A lone asparagine sat among the leucines and valines of a largely helical site on the target, an antigenic cell wall galactomannoprotein from Trichoderma.

Target sequence: MNFQLLSLLLLPSALAQTAPNPILTALGTITSDTTSLNTTVATFNGDPLALIKITVQSAQLLSDINKGTDTANKAANLTLDQTLAIATATLALATDVNQTITTIINTKPKFDKLLVVDPVILLNLKLEQDATRKFSAAVVAKVPEALQSVAQGLTQGIDDSFSEGIAVYEQFL

Starting design, a 67-residue minibinder: SRKERLRQIIEELEGFFEDMEAYLEQKKEEAEEEGDEEEAEELEDMQEAVKQQKELQLKMLREELAQ

That asparagine, Asn124, formed hydrogen bonds with Gln53 and Gln57 on the binder's second helix. The binder's first helix lay against hydrophobic target residues, including Ile52, Val116 and Val120. All structures and binding outcomes here came from a structure prediction model, and none was measured. Each mutant was made from, and compared with, the best design so far, called the incumbent.

## Mutant 1: position 57

According to the structural model, changing glutamine 57 to asparagine decreased binding. The glutamine had rested against target Val120 and Leu123, hydrogen bonding to both Asn124 and the backbone of Val120. Asparagine, one carbon shorter, kept Leu123 and Asn124 but no longer reached Val120, which probably accounted for the loss in this design.

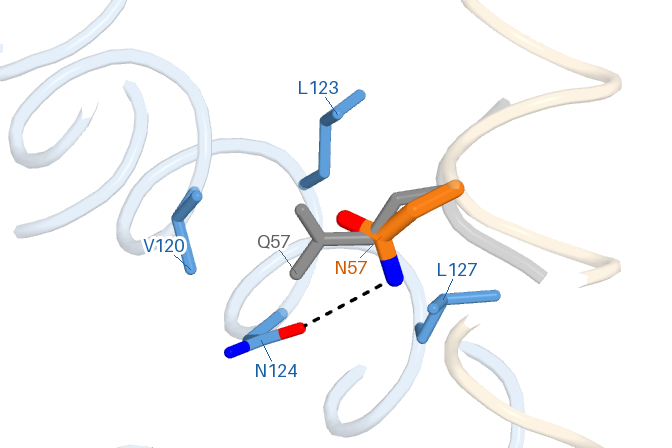
Glutamine 57 (gray, old) to asparagine (orange, new), with target Val120, Leu123 and Asn124 in blue. Only one of the repeated predictions is pictured each time, with dashes for its possible hydrogen bonds; the text follows the consensus of the predictions, so the two can differ.

## Mutant 2: position 12

I'd call glutamate 12 to histidine a predicted loser for binding. The glutamate, on the first helix, had only grazed target Val116, and the mutant could not be placed reliably on the target. So faint a contact did not explain the loss.

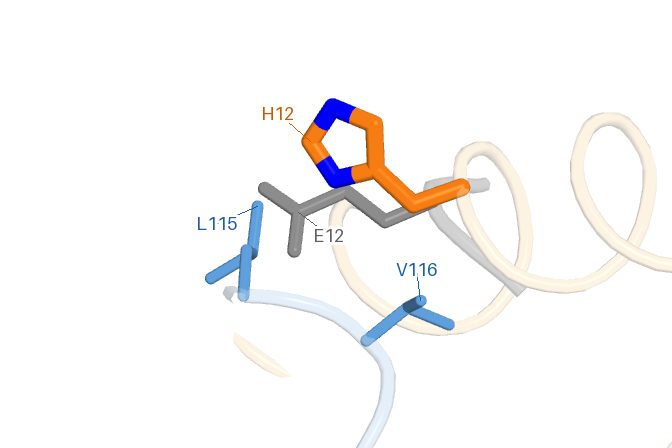
Glutamate 12 to histidine, beside target Leu115 and Val116.

## Mutant 3: positions 39 and 57

Glutamate 39 to leucine with glutamine 57 to serine: probable large impairment. Binder Glu39 had made no lasting contact with the target, and the mutant's binding geometry was uncertain. Serine was probably too short to bridge target Val120 and Asn124, although the two changes were not tested separately.

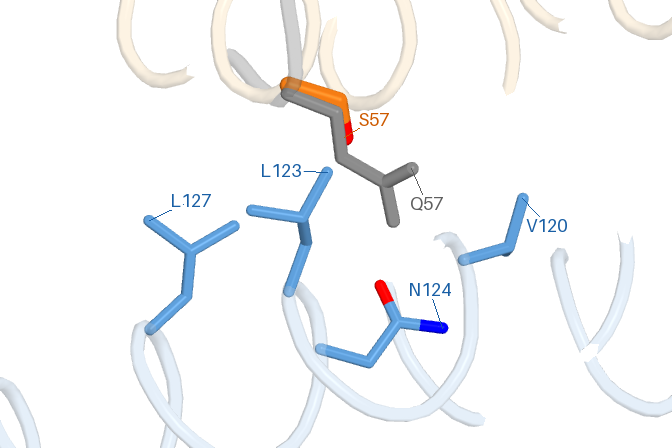
Glutamine 57 to serine, near target Val120, Leu123 and Asn124.

## Mutant 4: positions 41 and 57

The variant with glutamate 41 to alanine and glutamine 57 to asparagine lost predicted affinity. Binder position 41 had no steady partner before or after. The asparagine touched only target Leu123 and made neither of the glutamine's hydrogen bonds. Elsewhere, binder Ile9 let go of target Pro119, and binder Tyr23 of target Leu49. The outcome resembled that of the asparagine alone.

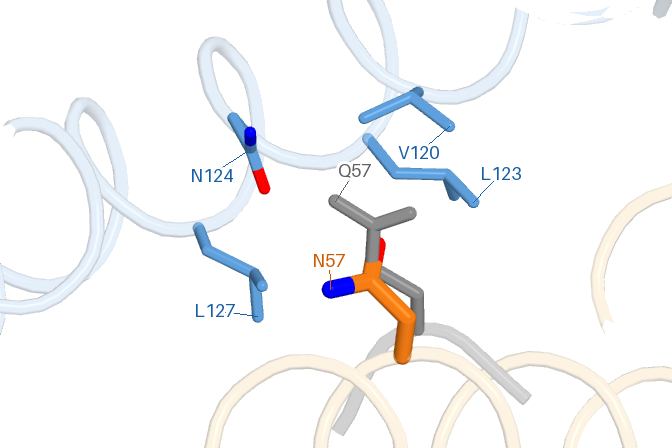
Glutamine 57 to asparagine, with target Val120, Leu123 and Asn124.

## Mutant 5: position 49

In the model, alanine 49 to lysine greatly increased binding, and this mutant became the incumbent. The alanine, on the second helix, had scarcely reached target Val56 and Ala59. Lysine lay against both and against target Gln60, with which it also formed a hydrogen bond. Its long hydrocarbon stem apparently covered the nonpolar surface while delivering an amino group to a polar partner. Binder Leu13 also gained contact with target Val116.

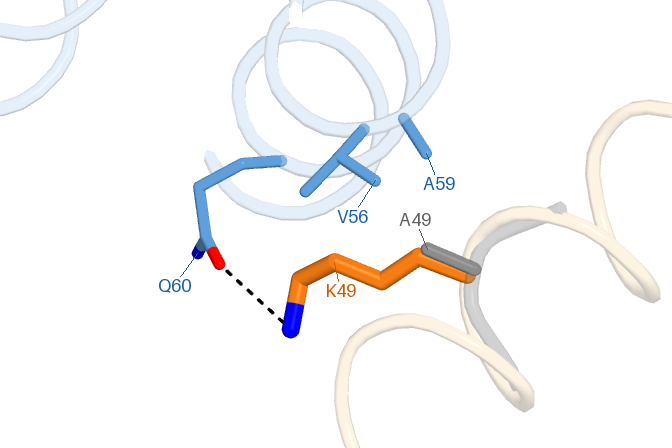
Alanine 49 to lysine, beside target Val56, Ala59 and Gln60.

## Mutant 6: positions 9 and 20

I'd call isoleucine 9 to methionine with methionine 20 to glutamine a predicted winner, and both changes joined Lys49 in the incumbent. Binder Met9 kept target Pro119 and exchanged target Phe172 for Leu173. At binder position 20, methionine had leaned on target Leu51, Ile52 and Thr55. Glutamine stayed against the latter two and added hydrogen bonds to Thr55 and the Leu51 backbone.

Along the same helix, binder Leu13 and Phe17 picked up target Val120, Phe17 also met target Thr55, and binder Glu12 lost target Leu115. The new hydrogen bonds plausibly helped, but neither change could be credited alone.

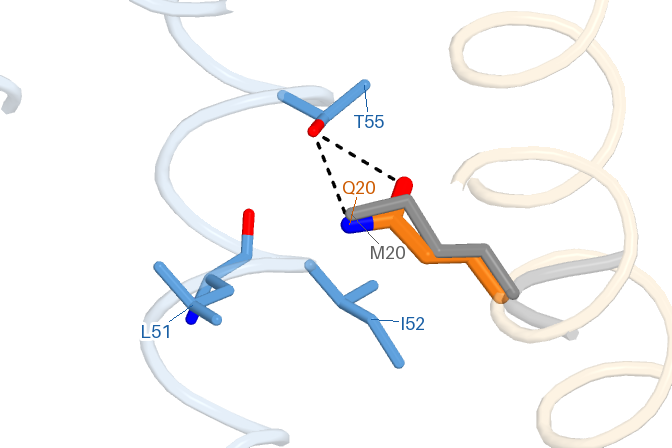
Methionine 20 to glutamine, with target Leu51, Ile52 and Thr55.

## Mutant 7: position 24

Leucine 24 to aspartate: probable severe impairment. The leucine, on the first helix, had nestled against target Ile52, and the model found no dependable arrangement for the mutant. A carboxylate is costly to remove from water, and the isoleucine presumably offered it nothing in return.

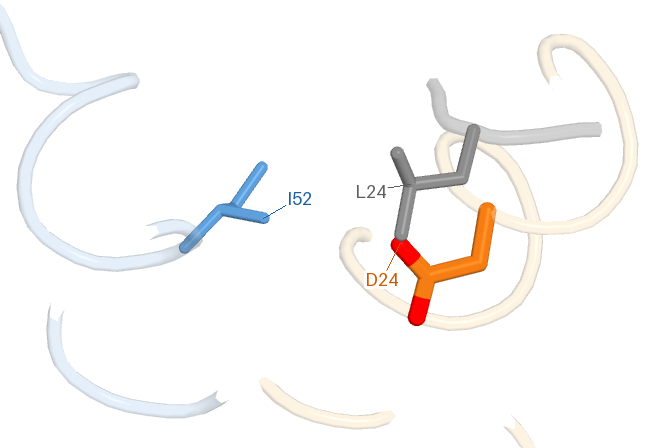
Leucine 24 to aspartate, next to target Ile52.

## Mutant 8: positions 12 and 52

The variant with glutamate 12 to glycine and glutamine 52 to methionine roughly kept its predicted affinity, so the incumbent stayed. Glycine gave up most of the contact that the incumbent's Glu12 made with target Val116. Methionine reached target Ala59, where the glutamine had had no stable partner. The two effects were either small or cancelled out.

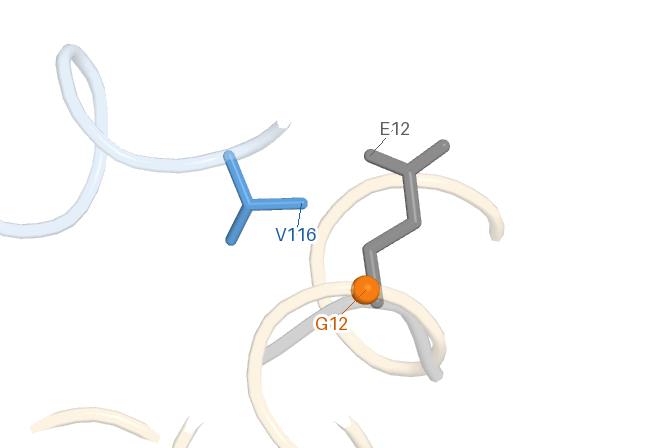
Glutamate 12 to glycine, beside target Val116.

## Mutant 9: positions 17 and 57

According to the model, phenylalanine 17 to tyrosine with glutamine 57 to asparagine left binding about the same, and neither was kept. Both positions lost target Val120, while the tyrosine retained target Thr55 and the asparagine retained target Leu123 and its hydrogen bond to Asn124. The contacts did not show why asparagine was tolerated here after hurting earlier. Perhaps the improved interface depended less on that position's reach.

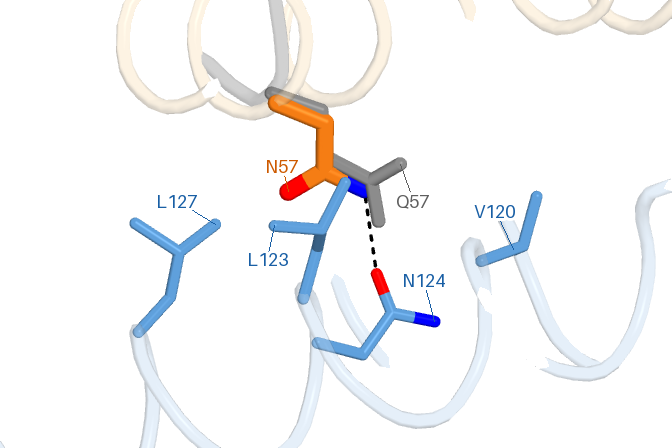
Glutamine 57 to asparagine, near target Val120, Leu123 and Asn124.

## Mutant 10: position 49

I'd call lysine 49 to glutamate a heavy loser for predicted binding. Glutamate still covered target Val56 and Ala59 but lost Gln60 entirely. Other contacts went too: binder Phe17 with target Val120, binder Val50 with target Thr55, and the bond from binder Gln20 to the target's Leu51 backbone. Filling the space seemed insufficient, which suggested that lysine's length, charge or hydrogen bond mattered.

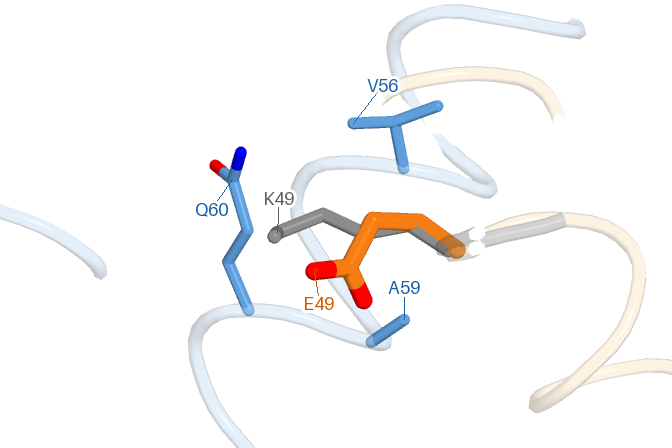
Lysine 49 to glutamate, with target Val56, Ala59 and Gln60.

## Mutant 11: positions 12 and 53

Glutamate 12 to glycine with glutamine 53 to methionine: a probable wash, and not carried forward. Glycine again only brushed target Val116. Methionine kept the glutamine's contacts with target Thr55 and Ala59, added Ser58, and lay against Asn124 instead of hydrogen bonding to it. Broader packing may have made up for the missing bond.

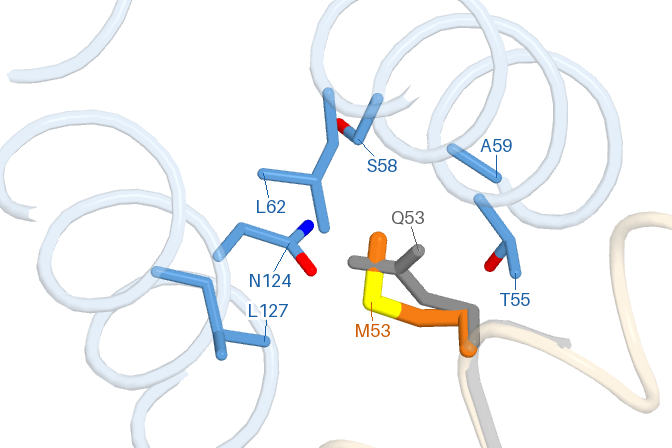
Glutamine 53 to methionine, among target Thr55, Ser58, Ala59 and Asn124.

## Mutant 12: positions 13 and 60

The variant with leucine 13 to alanine and methionine 60 to glutamine suffered a large drop in predicted affinity. The leucine had covered target Val116 and Val120, whereas alanine just skimmed Val120. The methionine had spanned target Leu123, Lys126 and Leu127, whereas glutamine held only Leu123. Although binder Phe16 gained target Val117, both helices had lost hydrophobic coverage, and either change could have been responsible.

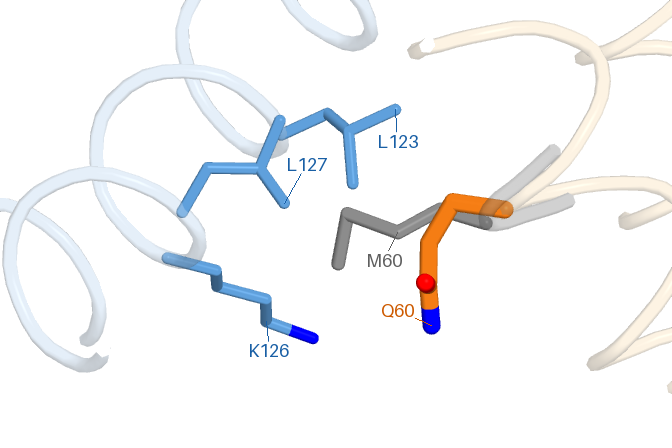
Methionine 60 to glutamine, beside target Leu123, Lys126 and Leu127.

## Mutant 13: positions 41 and 53

As modelled, glutamate 41 to alanine with glutamine 53 to methionine left binding essentially unaffected, and the incumbent stood. Binder position 41 remained out of steady contact. Methionine again traded the hydrogen bond to target Asn124 for wider packing, further evidence that this particular bond was replaceable.

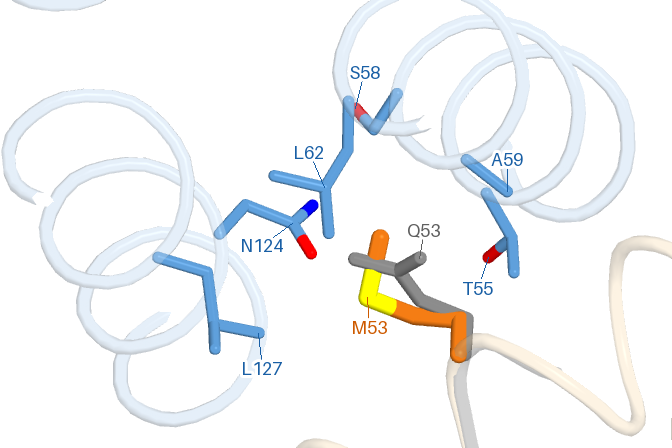
Glutamine 53 to methionine, with target Thr55, Ser58, Ala59 and Asn124.

## Mutant 14: position 12

I'd call glutamate 12 to glycine, on its own, neutral for predicted binding, and it was not kept. Most of the contact with target Val116 disappeared, so the glutamate apparently contributed little. The earlier loss with histidine therefore more likely reflected the histidine itself, or the design that carried it.

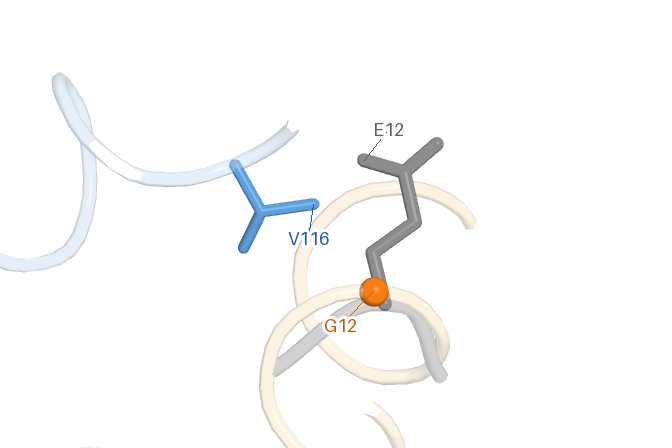
Glutamate 12 to glycine, next to target Val116.

## Mutant 15: positions 52 and 57

Glutamine 52 to phenylalanine with glutamine 57 to methionine: probable major impairment. Phenylalanine made new contacts with target Ala59 and Leu62. Methionine touched target Val120, Leu123, Asn124 and Leu127 but made neither of the glutamine's hydrogen bonds. Binder Phe17 also lost target Val120, and binder Gln20 its bond to the target's Leu51 backbone. Extra nonpolar contact seemed a poor substitute for these bonds, though the bulky ring may also have shifted the fit.

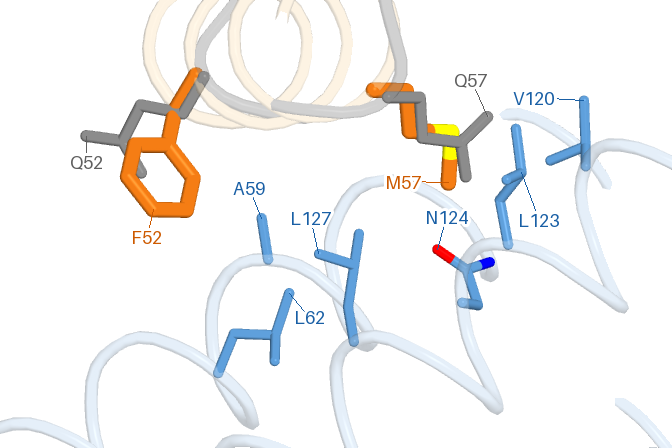
Glutamine 57 to methionine and glutamine 52 to phenylalanine, with target Ala59, Leu62, Val120 and Asn124.

## Mutant 16: positions 20 and 56

The variant with glutamine 20 to phenylalanine and leucine 56 to aspartate lost much of its predicted affinity. No trustworthy complex emerged, leaving only the old contacts to go on. Phenylalanine could not supply the glutamine's hydrogen bonds to target Leu51 and Thr55, and aspartate put a charge where leucine had met target Leu127. Either mismatch might have sufficed.

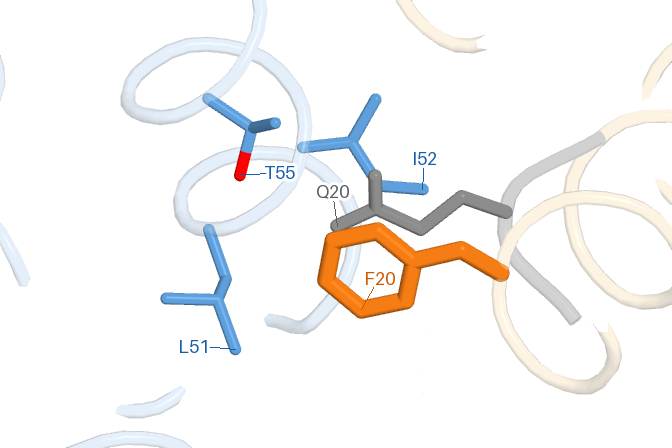
Glutamine 20 to phenylalanine, near target Leu51, Ile52 and Thr55.

## Mutant 17: positions 56 and 57

According to the structural model, leucine 56 to phenylalanine with glutamine 57 to arginine sharply decreased binding. The binder's placement became uncertain. The original neighbours had fitted against target Val120, Leu123, Asn124 and Leu127, and two larger side chains, one of them charged, may have crowded that stretch of helix.

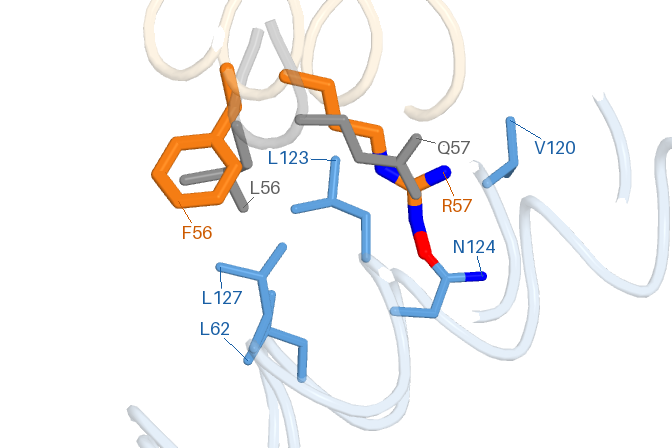
Glutamine 57 to arginine and leucine 56 to phenylalanine, with target Val120, Leu123, Asn124 and Leu127.

## Mutant 18: position 17

I'd call phenylalanine 17 to tyrosine neutral in the prediction, and the incumbent remained. The ring's contacts with target Thr55 and Val120 became faint, and binder Leu13 lost Val120. The added hydroxyl made no hydrogen bond to the target, and the interface apparently tolerated the looser fit.

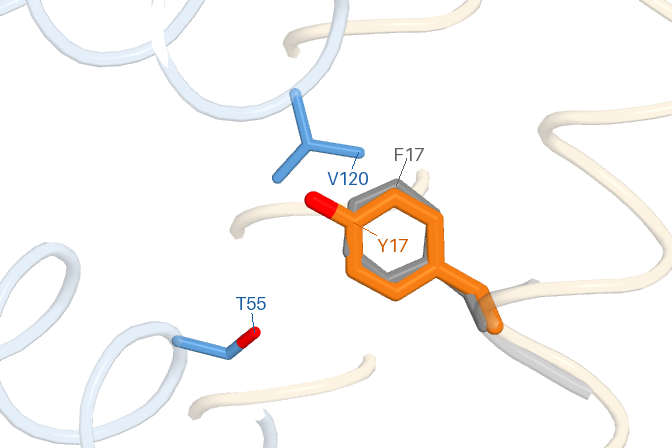
Phenylalanine 17 to tyrosine, beside target Thr55 and Val120.

## What the predictions favored

The best design was mutant 6, carrying isoleucine 9 to methionine, methionine 20 to glutamine and alanine 49 to lysine. It was predicted to bind far better than the start, and its interface was modelled with confidence.

Final sequence: SRKERLRQMIEELEGFFEDQEAYLEQKKEEAEEEGDEEEAEELEDMQEKVKQQKELQLKMLREELAQ

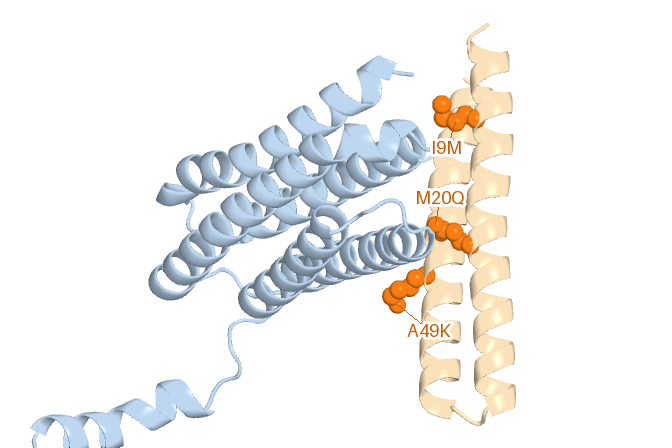
The final complex, with the target pale blue, the binder pale orange and the side chains that differ from the start as orange spheres.

The predictions favored hydrophobic coverage from both binder helices: Leu24 against target Ile52, Leu13 over target Val116 and Val120, and binder Leu56 and Met60 around target Leu127. Of these, only Leu24 was tested alone.

They also favored long polar side chains within reach of the target's hydrogen bonding groups. The clearest case was binder Lys49, crossing target Val56 and Ala59 to Gln60. Binder Gln57 bridged target Asn124 and the Val120 backbone, and no mutant that replaced it did better. Binder Gln20 bonded to target Thr55 and the Leu51 backbone, though its gain came jointly with binder Met9. There was latitude for glycine at binder position 12, tyrosine at 17 and, in paired changes, alanine at 41 and methionine at 52 or 53, none with a predicted benefit.

In the binder, the predictions argued against acidic residues at 24 and 49, histidine at 12 and, in the starting design, a shorter side chain at 57. On the weaker evidence of paired changes, they also disfavored stripping hydrophobic contact from 13 and 60, putting charge or extra bulk at 56 and 57, and replacing the amides at 20 and 57 with nonpolar side chains.